# Mutating an antibody Fv against the sulfurtransferase TusD

The target was the sulfurtransferase TusD, or possibly one domain of it: MARFVLSLHTPPSDHDSTQRIIKFAHACLAQGHTIDALFLYQNGIYHASTHFELASDELQIPMHWQQLADKNINLMLCVTAAEKRGLSTSQTGVFTVAGLAEFAMLASDADKWIQFK

The starting binder was an antibody Fv, with heavy-chain and light-chain variable domains: VH: QVQLVQSGAEVKKPGSSVKVSCKASGDSISNFLISWVRQAPGQGLEWMGGILPMVDRTNYAPKFQDTVTITADKSTNTVYMEMRSLRSEDTAVYYCASRNVFDPIPELGGPWGQGTLVTVSS VL: QSALTQPASVSGSPGQSITISCTGTSSDPVNRDVISWYQQHPGKAPKLMIFDVSERASGVSNRFSGSKSGNTASLTISGLQVEDEADYYCSSKDSKGRGYVFGGGTKLTVL

The two are predicted to dock like this:
Amino acid sequence: MARFVLSLHTPPSDHDSTQRIIKFAHACLAQGHTIDALFLYQNGIYHASTHFELASDELQIPMHWQQLADKNINLMLCVTAAEKRGLSTSQTGVFTVAGLAEFAMLASDADKWIQFK
Amino acid sequence: QVQLVQSGAEVKKPGSSVKVSCKASGDSISNFLISWVRQAPGQGLEWMGGILPMVDRTNYAPKFQDTVTITADKSTNTVYMEMRSLRSEDTAVYYCASRNVFDPIPELGGPWGQGTLVTVSS
Amino acid sequence: QSALTQPASVSGSPGQSITISCTGTSSDPVNRDVISWYQQHPGKAPKLMIFDVSERASGVSNRFSGSKSGNTASLTISGLQVEDEADYYCSSKDSKGRGYVFGGGTKLTVL
Repeated sequence: MARFVLSLHTPPSDHDSTQRIIKFAHACLAQGHTIDALFLYQNGIYHASTHFELASDELQIPMHWQQLADKNINLMLCVTAAEKRGLSTSQTGVFTVAGLAEFAMLASDADKWIQFK
Repeated sequence: QVQLVQSGAEVKKPGSSVKVSCKASGDSISNFLISWVRQAPGQGLEWMGGILPMVDRTNYAPKFQDTVTITADKSTNTVYMEMRSLRSEDTAVYYCASRNVFDPIPELGGPWGQGTLVTVSS
Repeated sequence: QSALTQPASVSGSPGQSITISCTGTSSDPVNRDVISWYQQHPGKAPKLMIFDVSERASGVSNRFSGSKSGNTASLTISGLQVEDEADYYCSSKDSKGRGYVFGGGTKLTVL
């Protein structure tokens, strides 16, 4: 049993990394591990955008974030990365706005930090 | 790449205290978790505690929690380890070691300081 | 007491392979896949060799490999060289996730 922190650095249009982090998160919990945070960084912050329109075959990505939130995973996004990209932080869905300092503390406390790029 | 340079060797009497410095160059200590590890002569490595200067958060091994204080001075890019109530058993080489908080290698992966010999004798 | 247990010494001849074991307690850290291995030559600071059980640190020879079975992690050094003579320590985060534990160390002698 280990404590994980995950970070996602790529946008929703990168289907490979998006699918990998979602599959990893579910498998991680199923094996009895914990995920203390999943942190959107760099271009990953676009996963929290409410202006993102999905085709009907892409509707599953927002559902997967909701499923992870329902399992009490702390879903976070980097305020600095959002500001640099001109994204509003007023409506971020299941993602909580956070700073790099909060992430550094969580990553320091965790057993493993896995980056999805 | 960051480098860690520690203060020089010290000779102390039992009951006194010592403050060892660990100065970073090449990068800000705010980007690192800085830990202290000691090694008594002929003995193994013993983790004492660490500090995350970005948020000024410390963590100590239970054995050292009452006698050790780790602090950071961001303006001089230096971390300090102070040990109080010294005993002869505290004679050891004291290392500072780092881990970049933004690197997915979460161990004491480096770099390490050169070590500081603290001798406690009456 | 709840230390990681290593043999006090191991030896081998140049060109051979050797394995150093690191065994945790029943309650603890080898099962968490966060085992690291450090090499220390006399008078020098430790150097990270292996992390996350089997991942080589940057610049470390592929003669060094790590593995895990149950509550025991292993460091294997193949093609043993005289320069490999050193002390080796396993390490893990404690079960609470806030500190580190070192094994007692293993002195490797190359004969």

The site lay mainly near the target's C-terminus. It comprised a largely nonpolar helical face (L100, A101, F103, A104, M105 and A107) ending in S108 and D109, a loop bearing A110 and D111, and a strand bearing K112, W113 and Q115. The target's N-terminal M1, A2 and R3 completed it.

All structures and outcomes here came from computation, and no affinity was measured. Residues were numbered sequentially along each chain, without an antibody numbering scheme. Each step was made on, and compared with, the best design so far, called the current lead. At first this was the starting Fv, which could not be placed reliably on the target.

## Step 1: heavy-chain V101D + D103I

Heavy-chain V101D + D103I was predicted to weaken binding. The pair effectively moved a negative charge two places along CDR-H3, trading places with a branched hydrophobic side chain. Neither design had a dependable binding mode, so contacts could not explain the result. The mutations were discarded.

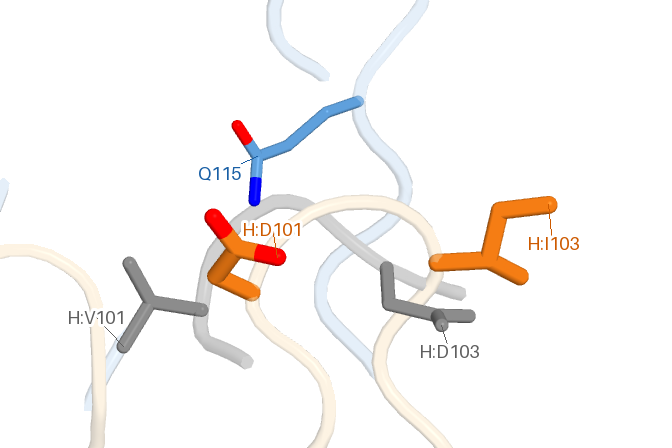
Heavy-chain V101D + D103I near target Q115, with the old binder laid onto the new pose, old side chains in gray, new ones in orange and target residues in blue. Here and below, any dashes link polar atoms that lie close in one sampled model; a bond that most other predictions lack is treated as absent in the text.

## Step 2: light-chain R32Y + K93F

Light-chain R32Y + K93F was predicted to impair binding. Aromatic rings replaced positive charges in CDR-L1 and CDR-L3. Losing those charges might have been unfavorable at a site containing aspartates, but the placement remained too uncertain to tell. The starting Fv stayed the current lead.

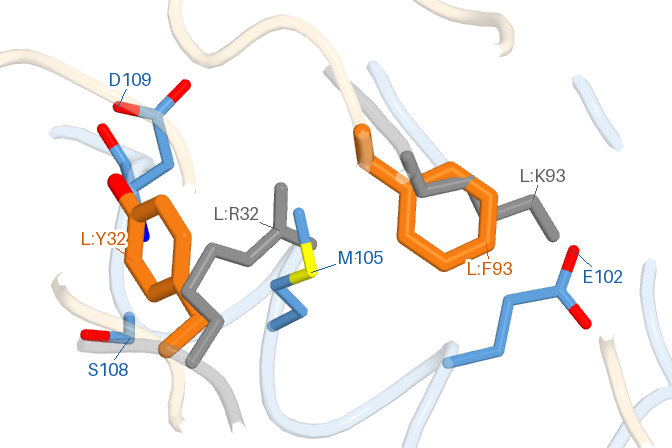
Light-chain R32Y + K93F near target E102, M105, S108 and D109, with the old binder laid onto the new pose.

## Step 3: heavy-chain R57K + P104I

With heavy-chain R57K + P104I, predicted binding weakened. Lysine kept the charge in CDR-H2 but offered fewer hydrogen-bond donors, while isoleucine removed proline's constraint on the CDR-H3 backbone. No trustworthy complex emerged to show which mattered, and both were dropped.

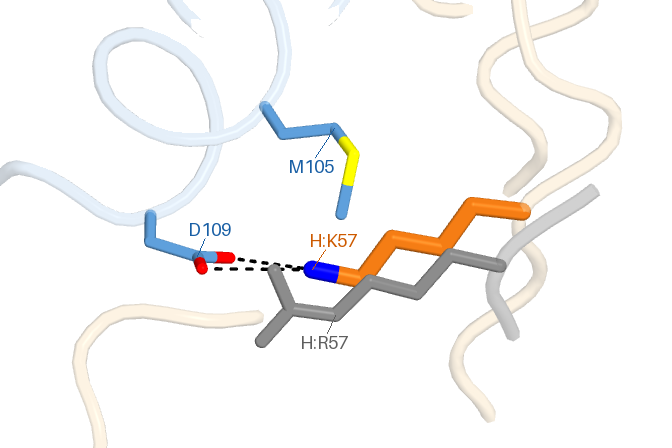
Heavy-chain R57K near target M105 and D109.

## Step 4: heavy-chain R57V + light-chain R32L

The combination of heavy-chain R57V + light-chain R32L was predicted to impair binding. Each chain gave up a long, charged arginine for a shorter hydrocarbon side chain incapable of forming a salt bridge. The orientation on the target was still unresolved, leaving the cause open, and the arginines were retained.

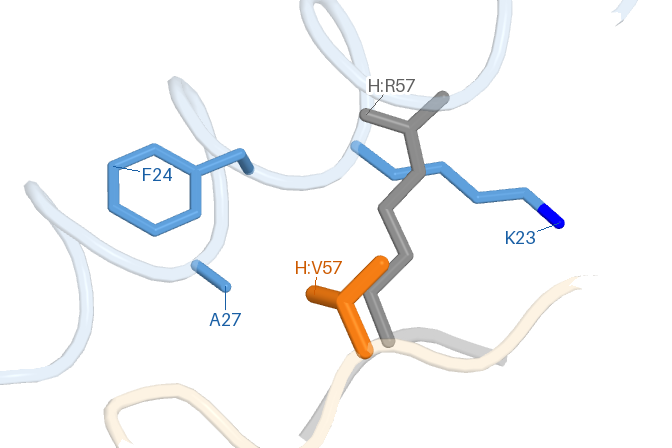
Heavy-chain R57V near target K23, F24 and A27, with the old binder laid onto the new pose.

## Step 5: light-chain V34K + K93D

Light-chain V34K + K93D was predicted to weaken binding. It introduced a positive charge at a small hydrophobic position in CDR-L1 and reversed a charge in CDR-L3. There were no reliable contacts to compare, and the current lead was unchanged.

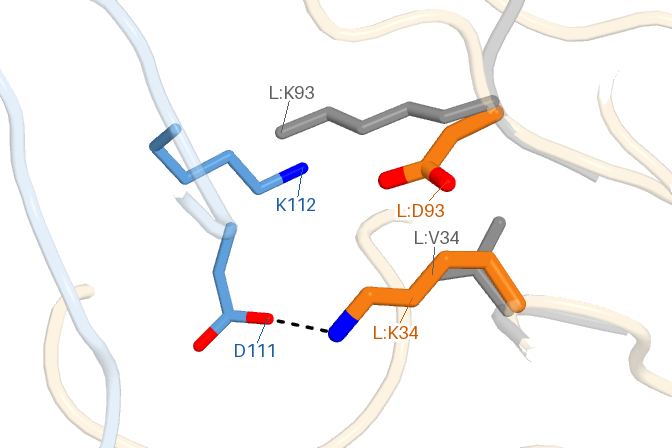
Light-chain V34K + K93D near target D111 and K112, with the old binder laid onto the new pose.

## Step 6: light-chain K96S

The single mutation light-chain K96S was predicted to improve binding. The Fv now adopted a defined position, with the new CDR-L3 serine just grazing target R3. So faint a contact was unlikely to explain the gain. More plausibly, replacing lysine with a small neutral residue relieved crowding or repulsion near that arginine. This variant became the current lead.

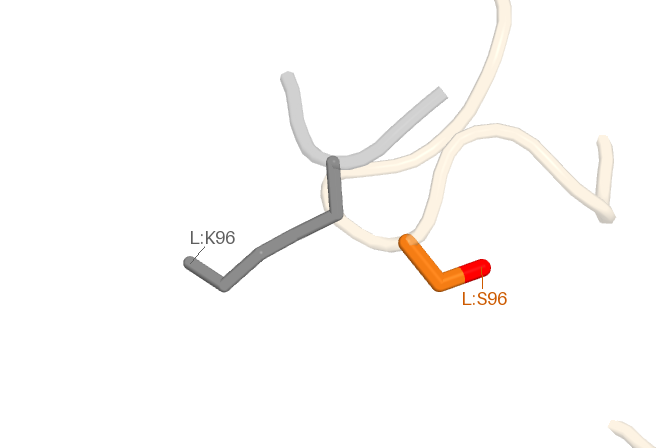
Light-chain K96S, with no target residue close enough to be drawn.

## Step 7: heavy-chain F102T + light-chain D33I

Heavy-chain F102T + light-chain D33I was predicted to impair binding severely. In the current lead, heavy-chain F102 of CDR-H3 rested against target L100, and light-chain D33 of CDR-L1 lightly touched target K112. The variant lost its defined position altogether. Threonine probably could not cover the hydrophobic surface as a phenyl ring did, and isoleucine offered no charge to complement the lysine. The two effects could not be separated, and neither mutation was kept.

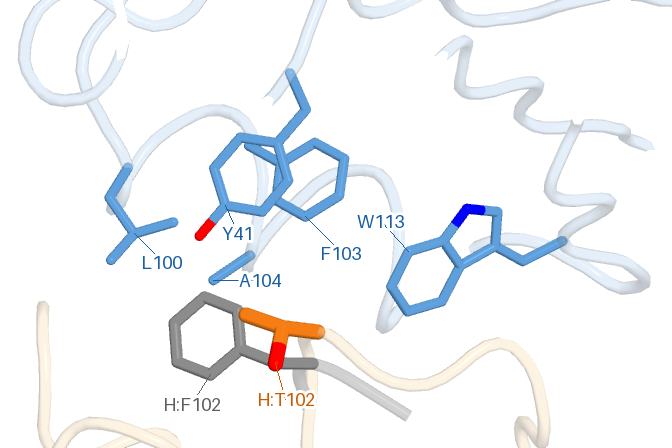
Heavy-chain F102T near target Y41, L100, F103, A104 and W113.

## Step 8: light-chain R32N + D33N

Predicted binding was weakened by light-chain R32N + D33N. Light-chain R32 had brushed target M1 and D111, whereas N32 reached only M1. Light-chain N33 lost the aspartate's marginal contact with target K112. Both mutations had neutralized a residue facing an opposite charge, suggesting that polarity alone was insufficient here. The charged pair was retained.

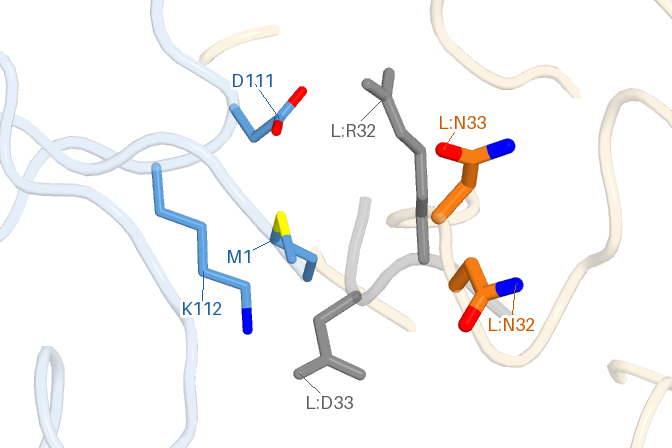
Light-chain R32N + D33N near target M1, D111 and K112.

## Step 9: heavy-chain M54I + D103I

Heavy-chain M54I + D103I was predicted to strengthen binding. In CDR-H2, I54 lay against target A101 and A104, as methionine had. In CDR-H3, I103 only skimmed target W113, like the aspartate before it. The new contact appeared next door, where heavy-chain F102 now packed against target A104.

A less flexible side chain at heavy-chain 54, or the removal of a charge beside the tryptophan, may have helped the loops settle on this nonpolar surface. D103I had also been part of the unfavorable pair in step 1, with another partner and background, so its own contribution remained unknown. Both mutations were carried forward.

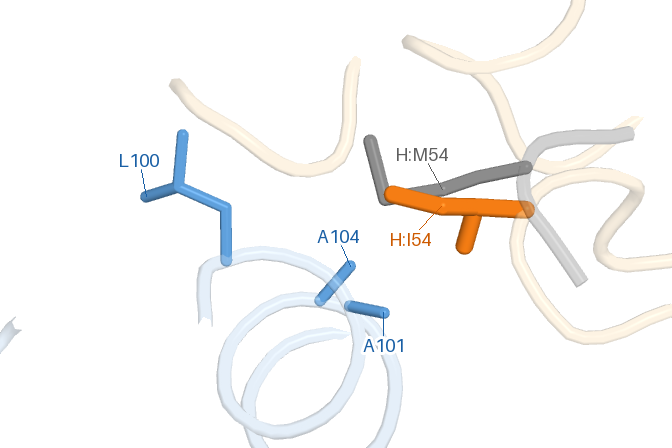
Heavy-chain M54I near target L100, A101 and A104.

## Step 10: heavy-chain E107T + light-chain N31K

The pair heavy-chain E107T + light-chain N31K was predicted to improve binding. Neither position, in CDR-H3 and CDR-L1 respectively, touched the target consistently before or after, so direct contacts did not account for the gain. Both mutations made the Fv more positive, which might have suited target D109 and D111 at a distance. Both entered the current lead.

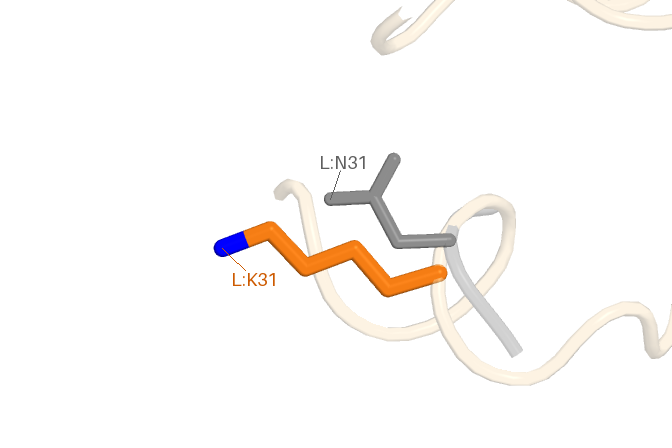
Light-chain N31K, with no target residue close enough to be drawn.

## Step 11: heavy-chain L52I + R57Y

A large loss of binding was predicted for heavy-chain L52I + R57Y. Within CDR-H2, L52 had packed against target M105, while R57 had formed a hydrogen bond to target S108 and a salt bridge with target D109. After mutation, the complex could no longer be modelled with confidence. Tyrosine could not replace the ionic interaction, which was a likely cause, although isoleucine's different branching may also have disturbed the packing. The variant was set aside.

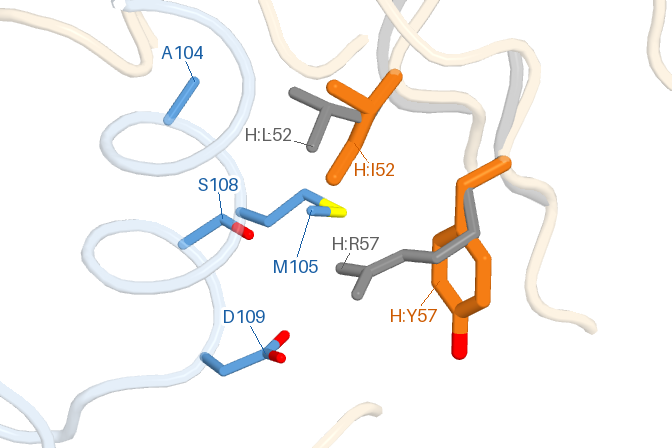
Heavy-chain L52I + R57Y near target A104, M105, S108 and D109, with the variant laid onto the earlier design's pose.

## Step 12: light-chain V34I

Light-chain V34I was predicted to leave binding essentially unchanged. Valine and isoleucine both rested against target D111. This CDR-L1 position apparently had room for an extra methylene group but gained nothing from it, and the current lead kept its valine.

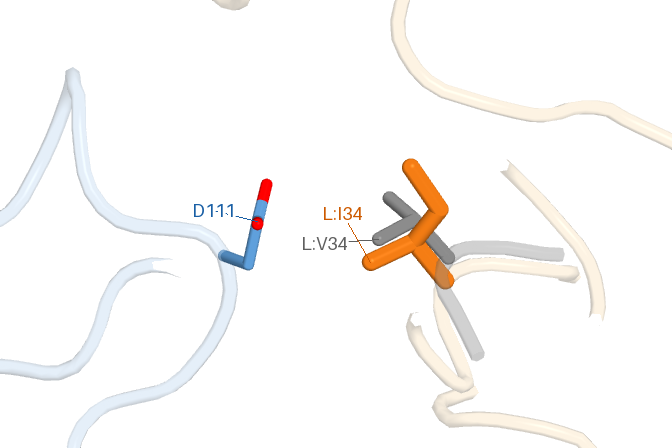
Light-chain V34I beside target D111.

## Step 13: heavy-chain R57K + light-chain R32M

Heavy-chain R57K + light-chain R32M was predicted to weaken binding. Heavy-chain K57 lost the arginine's hydrogen bond to target S108 and salt bridge with D109, making only glancing contact with target M105 and D109. Light-chain R32, by now salt-bridged to target D111, gave way to a methionine with no persistent contact. Light-chain K31 took over the pairing with D111, but this evidently did not compensate.

The contacts suggested that heavy-chain 57 needed the reach and geometry of a guanidinium group as well as its charge, although the light-chain mutation could also have caused the decline. Both arginines stayed.

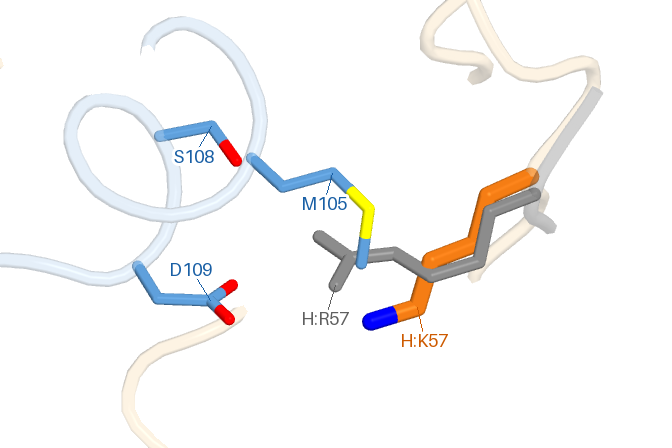
Heavy-chain R57K near target M105, S108 and D109.

## Step 14: heavy-chain V55A + light-chain D52S

Binding was predicted to strengthen with heavy-chain V55A + light-chain D52S. Heavy-chain A55 kept the valine's contact with target M105 but no longer reached A101. In CDR-L2, light-chain S52 lost the aspartate's slight contacts with target D111 and K112.

The gains lay elsewhere in CDR-H2, where heavy-chain L52 now packed against target A104, I54 against L100 and R57 against M105. The smaller alanine may have let this loop sit closer to the helix, while the serine may have eased repulsion from target D111. Neither was tested alone, and the pair was adopted.

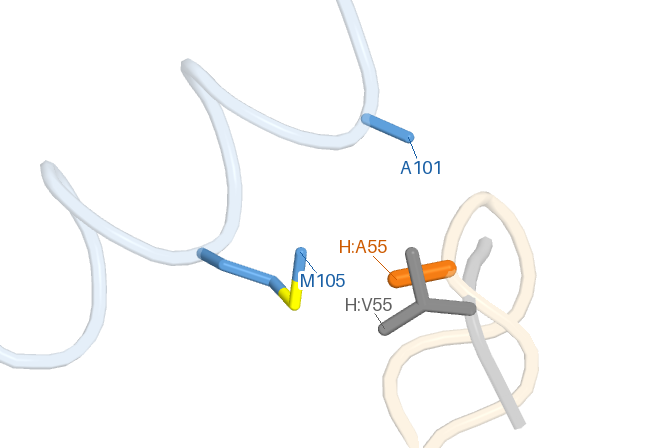
Heavy-chain V55A near target A101 and M105.

## Step 15: heavy-chain R57Y + F102Y

Heavy-chain R57Y + F102Y was predicted to impair binding sharply. Heavy-chain R57 had engaged target M105, S108 and D109, and heavy-chain F102 had nestled against target L100, F103 and A104. With tyrosines at both positions, no reliable binding mode remained. The outcome echoed step 11, which shared R57Y, but an added hydroxyl at heavy-chain 102 could also have been costly in such nonpolar surroundings. Both mutations were rejected.

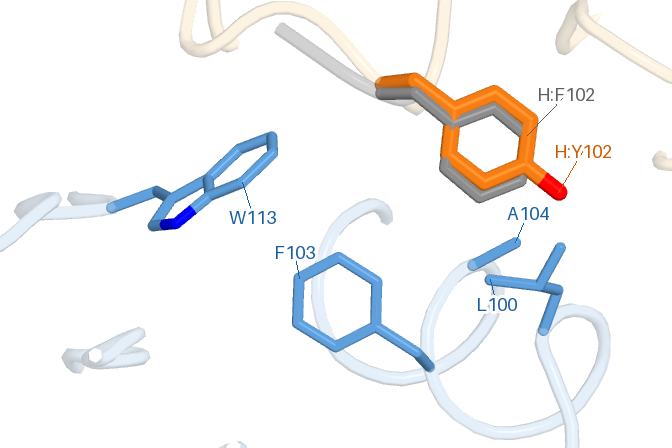
Heavy-chain F102Y near target L100, F103, A104 and W113.

## The resulting design

The best design overall was the lead from step 14: VH: QVQLVQSGAEVKKPGSSVKVSCKASGDSISNFLISWVRQAPGQGLEWMGGILPIADRTNYAPKFQDTVTITADKSTNTVYMEMRSLRSEDTAVYYCASRNVFIPIPTLGGPWGQGTLVTVSS VL: QSALTQPASVSGSPGQSITISCTGTSSDPVKRDVISWYQQHPGKAPKLMIFSVSERASGVSNRFSGSKSGNTASLTISGLQVEDEADYYCSSKDSSGRGYVFGGGTKLTVL

It carried heavy-chain M54I + V55A + D103I + E107T and light-chain N31K + D52S + K96S. Its interface was modelled with confidence, and it was predicted to bind far better than the starting Fv.

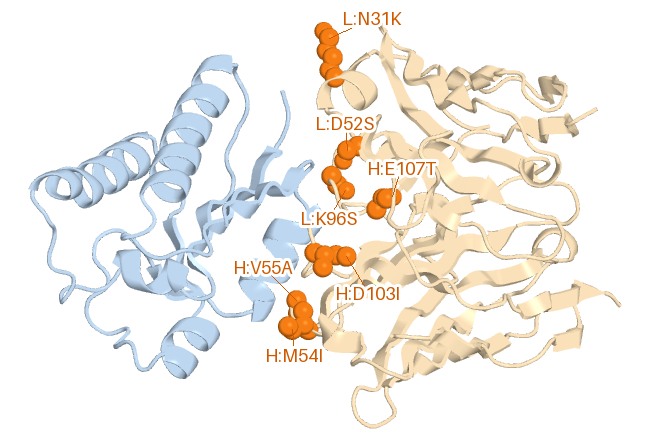
The whole final complex, with the target in pale blue, the binder in pale orange and side chains that differ from the start as orange spheres.

## What the predictions favored against TusD

The predictions favored hydrophobic cover for the target helix. Heavy-chain F102 placed a phenyl ring against target L100, F103 and A104. Aliphatic heavy-chain L52, I54, A55 and V101 together covered target L100, A101, A104 and M105, with a small side chain sufficing at position 55. Heavy-chain P104 extended the packing to target W113 and Q115.

At the end of the helix and beyond, the models favored long basic side chains. Heavy-chain R57 bonded to target S108 and D109, and light-chain R98 also paired with D109. Heavy-chain R99 hydrogen-bonded to the backbone of target A107 and S108, and light-chain K93 to that of S108, although heavy-chain R99 and light-chain R98 were never varied. CDR-L1 matched the adjacent charges, with light-chain R32 opposite target D111 and light-chain D33 opposite target K112. Valine or isoleucine served equally at light-chain 34, and serine was preferred to lysine at light-chain 96, near target R3.

The changes to avoid were replacing heavy-chain R57, even with lysine, putting a smaller or more polar residue at heavy-chain 102, and removing the charges at light-chain 32, 33 or 93. Every such variant was predicted to bind less well, though each carried two mutations, so these cautions rested on recurring patterns and modelled contacts.